Mutating an antibody against a Proteus PEP-utilizing enzyme

The antibody in this study, a heavy and light variable pair, covers a patch of short helices and neighboring loops on a PEP-utilizing enzyme from Proteus. The surface mixes small nonpolar residues, an aromatic pair, charged side chains and exposed backbone. All structures here are modeled, and every effect on binding is an estimate untested by experiment.

Target: MPNSINTNEHQLKGLAGSAGIIEGEVYLVHGPENFAEFPQNAILVARTTNPAWTALFYRASGIITESGGPLSHGAVTARELGLPAIMGVRNVLNILKNGQRVKVDGQKGVIEILS

Starting antibody: VH: EVQLVQSGAEVKKPGASVKVSCKASGYDIADSGTYWVRQAPGQGLEWIGEILRVLGYINFNEKFKSRATLTVDTSTSTAYLELSSLRSEDTAVYYCARAFPEQYWGQGTLVTVSS VL: DIQMTQSPSSLSASVGDRVTITCKASQNIRRKLAWFQQKPGKAPKGLIYSATRLQSGVPSRFSGSGSGTDFTLTISSLQPEDFATYYCQQSFSEVWTFGQGTKVEIK

Numbering runs sequentially along each chain rather than following an antibody scheme. Residues marked heavy or light belong to the antibody, and the rest belong to the target. Each design is built on the current lead, the best so far, and compared with it.

1. Is light S to L at position 50, with light F to V at position 92, a gain or a loss? Light S50 hydrogen-bonds to the L81 backbone, while light F92 rests on N41 and bonds to Q40 and N41 through its backbone. The prediction is a loss, so the starting antibody remains the lead. No reliable complex emerges, leaving the responsible mutation unclear.

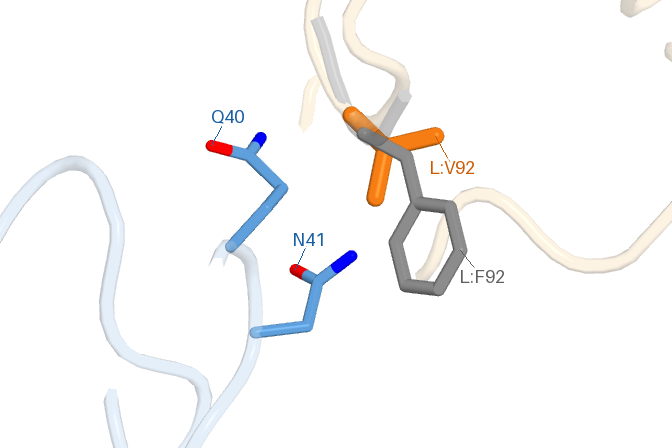
Light F to V at position 92 near Q40 and N41, with the old side chain gray, the new one orange and target residues blue. Only one of the repeated predictions is pictured each time, with dashes for its possible hydrogen bonds; a bond that most other predictions lack is treated as absent in the text.

2. What happens if we introduce heavy V to I at position 54 and, in the light chain, R to Q at 30, E to T at 94 and V to P at 95? Heavy V54 grazes F35, A52 and A55, light R30 lies against I22, light E94 meets Q40 and salt-bridges R59, and light V95 has no steady partner. Predicted binding stays about level, and the lead stands. Light Q30 bonds to the S61 backbone and heavy L52 settles on A55, perhaps offsetting the lost salt bridge and a lost bond from light S91 to Q40.

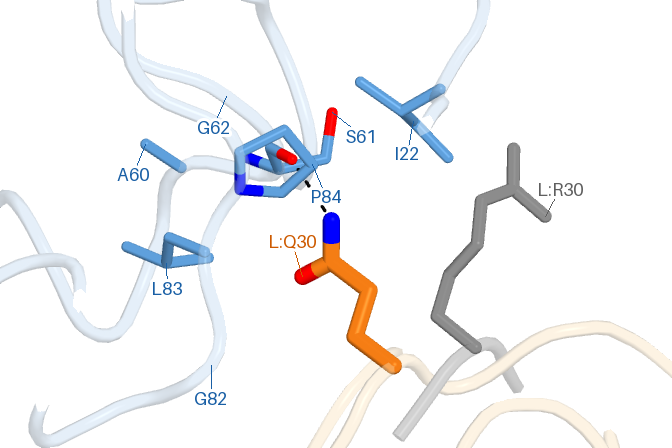
Light R to Q at position 30, with I22, S61 and nearby target residues.

3. How is the favorability of binding affected by heavy L to I at position 52, V to I at 54 and Y to L at 57, plus light E to D at 94? Heavy L52 and V54 only brush the target, heavy Y57 hydrogen-bonds to R59, and light E94 salt-bridges it. Computed favorability goes up, making this the current lead. Heavy I52 now packs against Y58, heavy I54 against F35 and A52, and heavy L57 against R59, while light D94 keeps the salt bridge. Snugger nonpolar packing plausibly outweighs the missing hydrogen bond.

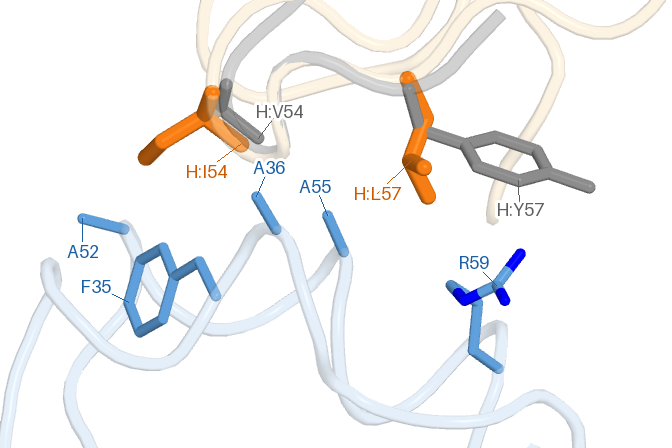
Heavy V to I at position 54 and Y to L at 57, with F35, A52 and R59.

4. Would heavy G to E at position 56, with light R to N at 30, bind better or worse than the current lead? Heavy G56 makes no lasting contact, and light R30 leans on I22. Better, by prediction, and both mutations carry forward. Heavy E56 reaches A36, though heavy I54 loses its packing on A52 and light N30 only skims I22 and S61. The added reach may help, but neither mutation is tested alone.

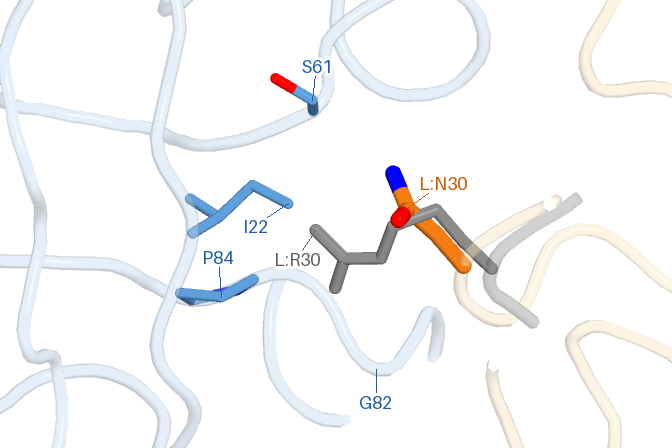
Light R to N at position 30, beside I22 and S61.

5. What is the expected outcome of light K to N at position 32 and F to Y at 92? Light K32 hydrogen-bonds to N41 and the backbone of Y58, R59 and A60, and light F92 sits against N41. Much weaker binding is predicted, with no dependable pose. Lysine's long, charged arm suits backbone carbonyls that asparagine may not reach, although the added tyrosine hydroxyl could also matter.

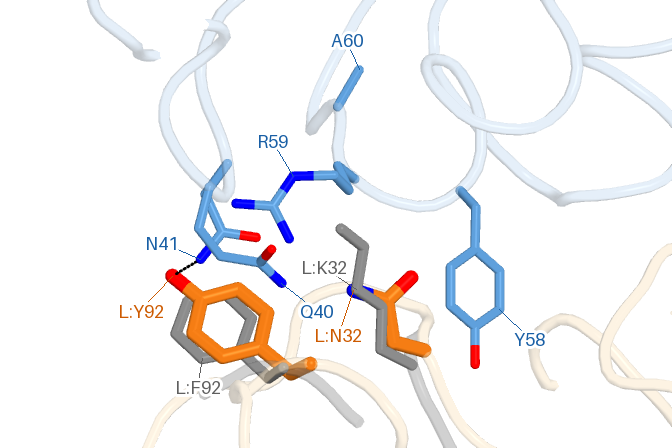
Light K to N at position 32 and F to Y at 92, with Q40, N41, Y58, R59 and A60.

6. Does binding gain or lose from heavy L to W at position 57 and light R to Y at 53? Heavy L57 lies along R59, and light R53 packs against E80 and bonds to its backbone. The models indicate a large loss. Heavy W57 adds L56, and light Y53 bonds to the R79 backbone instead. Other contacts form too, but heavy E56, F100 and P101 lose their packing on A36, A55 and Y58, respectively. The bulky rings may shift how the antibody sits.

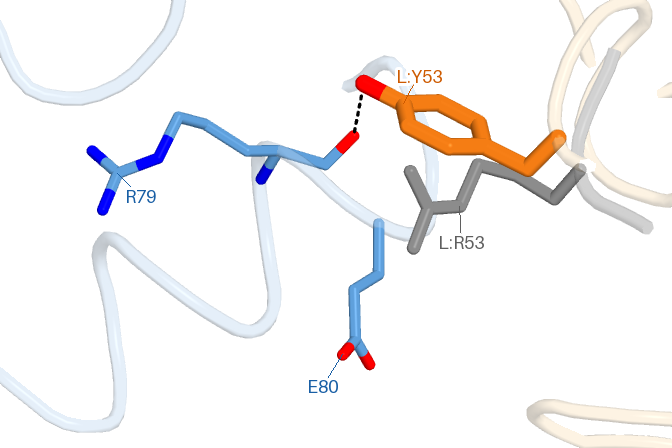
Light R to Y at position 53, next to R79 and E80.

7. Suppose we introduce heavy I to Y at position 52, with light S to V at 50 and F to L at 92: what happens? In the current lead, heavy I52 just grazes A55, light S50 contacts L81 and bonds to its backbone, and light F92 holds Q40 and N41. Predicted binding drops sharply, and the model cannot place the antibody with confidence. Replacing light F92 is a recurring suspect, though not an isolated one.

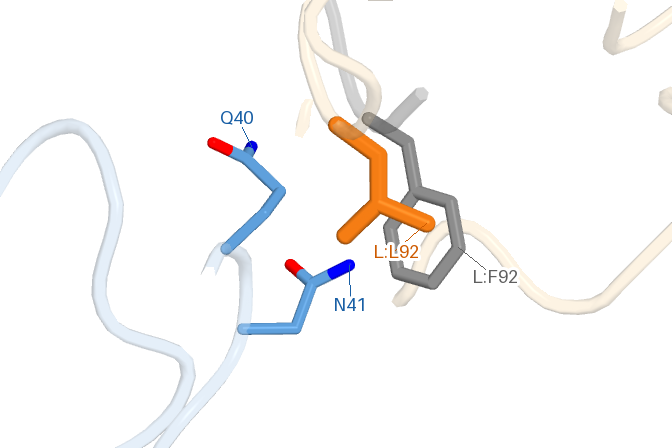
Light F to L at position 92, near Q40 and N41.

8. How does favorability respond to light K to F at position 32, F to V at 92 and D to Q at 94? Light K32 and F92 both engage N41, the lysine also bonds to the backbone from Y58 to A60, and light D94 here only skims Q40 and R59. Favorability goes far down in the calculation, with no trustworthy pose. A phenyl ring cannot donate lysine's hydrogen bonds, which may explain part of the fall.

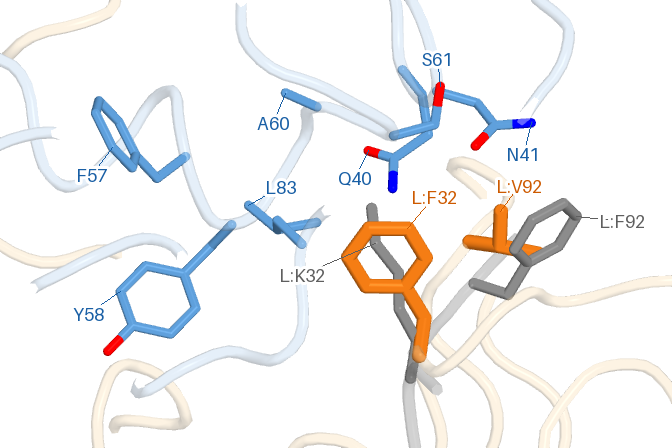
Light K to F at position 32 and F to V at 92, with Q40, N41, Y58 and A60.

9. Would heavy L to Y at position 55, with light R to N at 53, do better or worse than the current lead? Heavy L55 nestles among F35, A55 and L56, and light R53 holds E80. Far worse, the prediction says, and the docking is uncertain. Tyrosine may be too large and polar for that greasy niche, or asparagine too short to reach E80.

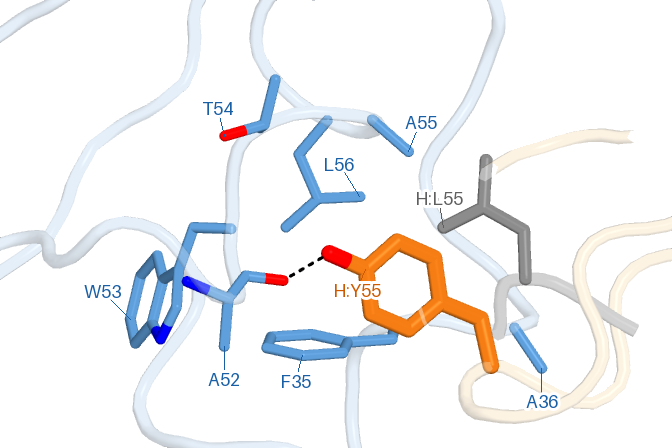
Heavy L to Y at position 55, among F35, A55 and L56.

10. What should we expect from heavy N to E at position 59 and P to L at 101? Heavy N59 brushes target R59, and heavy P101 rests on Y58. Modeled binding is greatly diminished. Heavy E59 finds no steady partner despite its charge, heavy L101 meets L81 instead of Y58, and heavy E56 leaves A36. Proline's rigidity may have helped shape the loop around Y58.

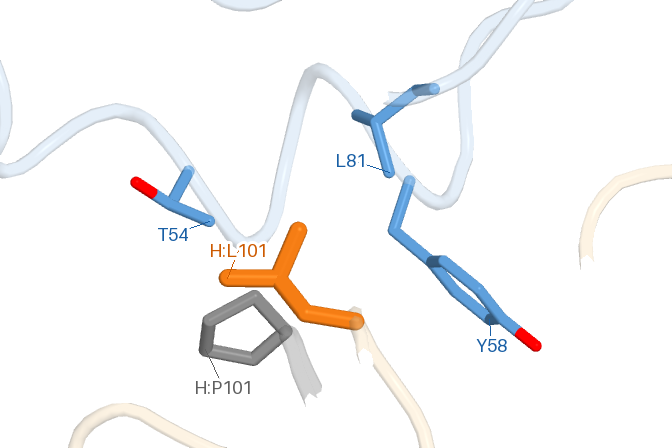
Heavy P to L at position 101, with Y58 and L81.

11. Is it a gain or a loss to combine heavy F to W at position 100 with light N to G at 30, F to P at 92 and D to Y at 94? Heavy F100 covers T54, A55 and Y58, light F92 grips Q40 and N41, and light N30 and D94 make glancing contacts. Seemingly a large loss in the models. Light Y94 engages Q40 and R59, and light R31 gains R79 and L81. However, heavy W100 gives up T54, light P92 loses the backbone bonds, and light K32 releases N41 and R59. The new contacts apparently cannot replace that network.

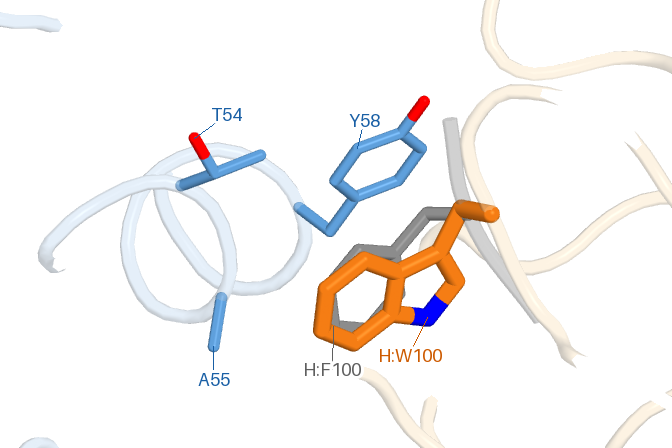
Heavy F to W at position 100, with T54, A55 and Y58.

12. What happens with heavy Q to H at position 103, plus light S to T at 91 and W to P at 96? In the current lead, light S91 grazes Q40 and the other two have no steady contact. Predicted binding increases, and this design takes the lead. Light T91 brushes Q40 and Y58, while heavy H103 and light P96 still lack steady partners. The contacts do not explain the gain, though loop shape might.

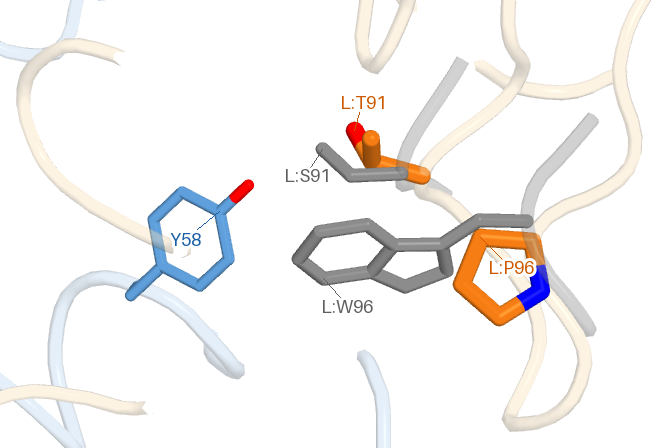
Light S to T at position 91 and W to P at 96, shown with Y58.

13. How is favorability affected by heavy R to L at position 53 and A to S at 99, with light V to P at 95? Only heavy A99 touches the target, faintly, at Y58. The computed value goes up, and all three mutations are kept. Heavy S99 packs against Y58, heavy E50 now packs and hydrogen-bonds there, and light D94 gains a backbone bond to Q40, although light K32 loses its bond to R59. Closer enclosure of Y58 is a likely contributor.

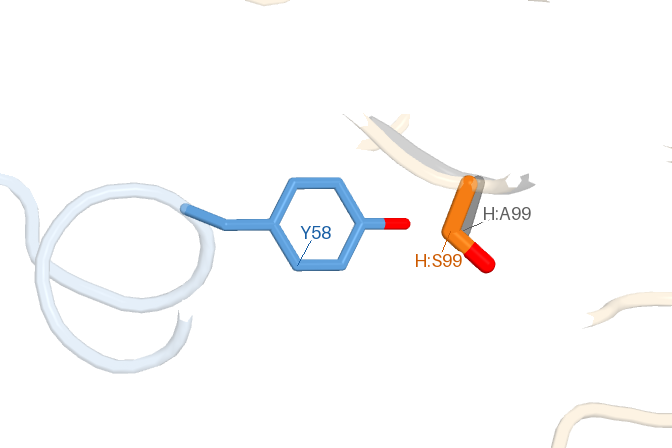
Heavy A to S at position 99, beside Y58.

14. Would light S to V at position 50 and R to H at 53 bind better or worse than the current lead? These residues pack against L81 and E80, respectively, and each bonds to its partner's backbone. Better, according to the models, so the lead changes. Light V50 gives up the hydrogen bond but keeps nonpolar contact with L81, while compact light H53 bonds to the backbone of both R79 and E80. This suggests that valine alone does not account for design 7.

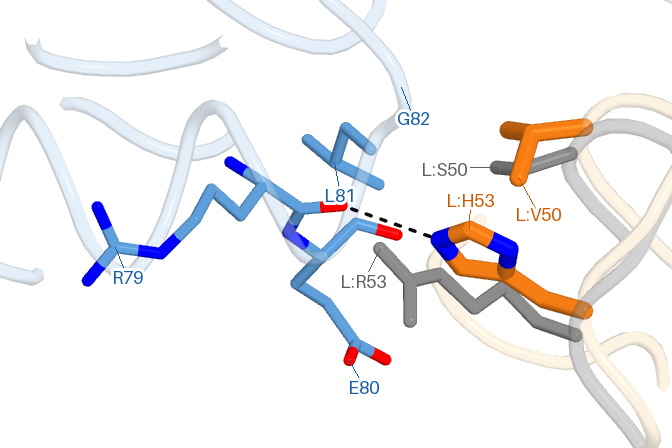
Light S to V at position 50 and R to H at 53, with R79, E80 and L81.

15. What is the expected result of heavy E to M at position 50 and F to L at 100, with light K to L at 32? All three contact Y58, and heavy E50 and light K32 hydrogen-bond to it. Heavy F100 also covers T54 and A55. Predicted binding is far weaker, with no convincing complex. Removing hydrogen bonds and an aromatic ring together likely leaves Y58 poorly held.

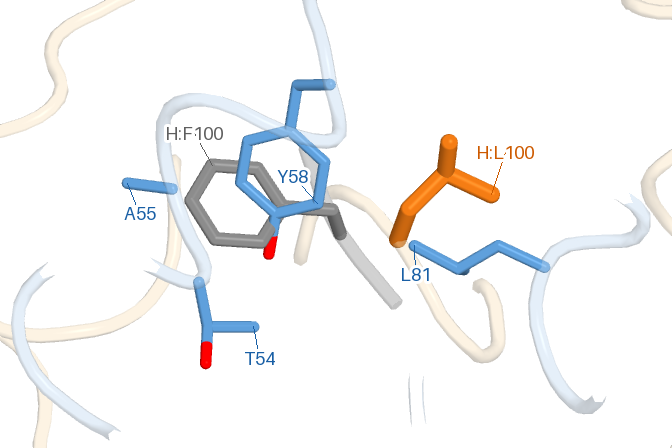
Heavy F to L at position 100, with T54, A55 and Y58.

16. Do heavy S to E at position 99 and F to I at 100, with light D to S at 94, bring a gain or a loss? Both heavy residues pack against Y58, while light D94 bonds to Q40 and salt-bridges R59. A large loss is predicted. Heavy E99 and light T91 gain bonds to Y58, but heavy E50 loses its own, and heavy I100 and I52 no longer pack there. Light S94 merely grazes Q40. Lost packing and charge pairing probably outweigh the new bonds.

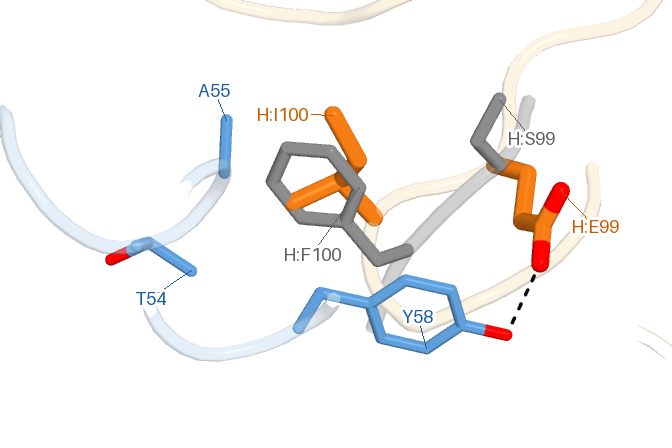
Heavy S to E at position 99 and F to I at 100, with T54, A55 and Y58.

17. What happens if we introduce light N to R at position 30 and D to E at 94, both starting residues? Light N30 skims I22 and S61, and light D94 holds Q40 and R59. Modeled binding decreases steeply. Light R30 regains I22, and light E94 keeps the salt bridge but packs against Q40 without hydrogen-bonding to it. The shorter aspartate may fit better, though the arginine could share the blame.

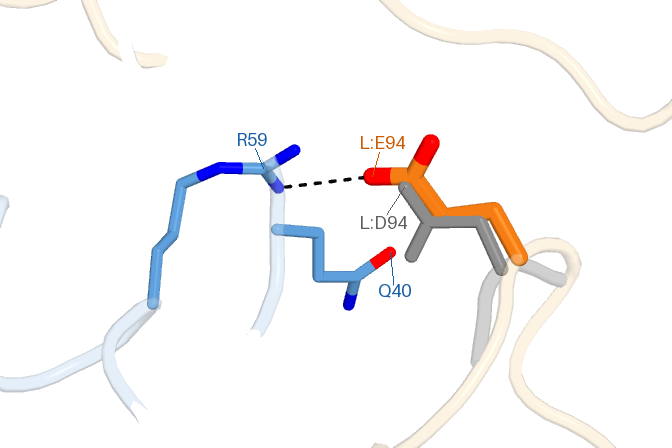
Light D to E at position 94, with Q40 and R59.

The best overall is design 14, which accumulates the mutations of designs 3, 4, 12, 13 and 14. It is predicted to bind far better than the starting antibody, through a confidently modeled interface.

Final antibody: VH: EVQLVQSGAEVKKPGASVKVSCKASGYDIADSGTYWVRQAPGQGLEWIGEIILILELINFNEKFKSRATLTVDTSTSTAYLELSSLRSEDTAVYYCARSFPEHYWGQGTLVTVSS VL: DIQMTQSPSSLSASVGDRVTITCKASQNINRKLAWFQQKPGKAPKGLIYVATHLQSGVPSRFSGSGSGTDFTLTISSLQPEDFATYYCQQTFSDPPTFGQGTKVEIK

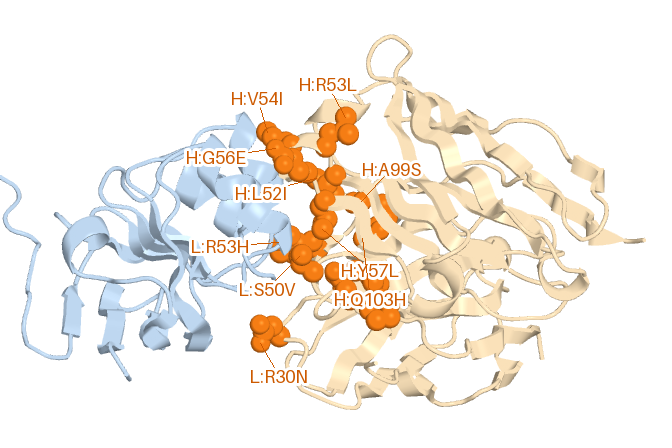
The final complex, with the target pale blue, the antibody pale orange and side chains that differ from the start as orange spheres.

The predictions favor surrounding Y58 closely, with an aromatic ring at heavy F100, a small side chain at heavy S99, packing from heavy I52 and a hydrogen-bond partner at heavy E50. They favor aliphatic residues at heavy I54, L55 and L57 over F35, A52, A55, L56 and the stem of R59, with heavy E56 reaching A36.

On the light chain, the models prefer lysine at 32 for N41 and the nearby backbone, phenylalanine at 92 against N41, and a short acid at 94 for Q40 and R59. Light V50 and H53 suit the stretch from R79 to L81. Every design replacing light K32, light F92 or heavy F100 is predicted to bind worse, as is every design putting a new bulky aromatic at heavy 52, 55 or 57, or leucine at heavy 101. Because mutations always come in groups, these warnings apply most firmly to the combinations tried.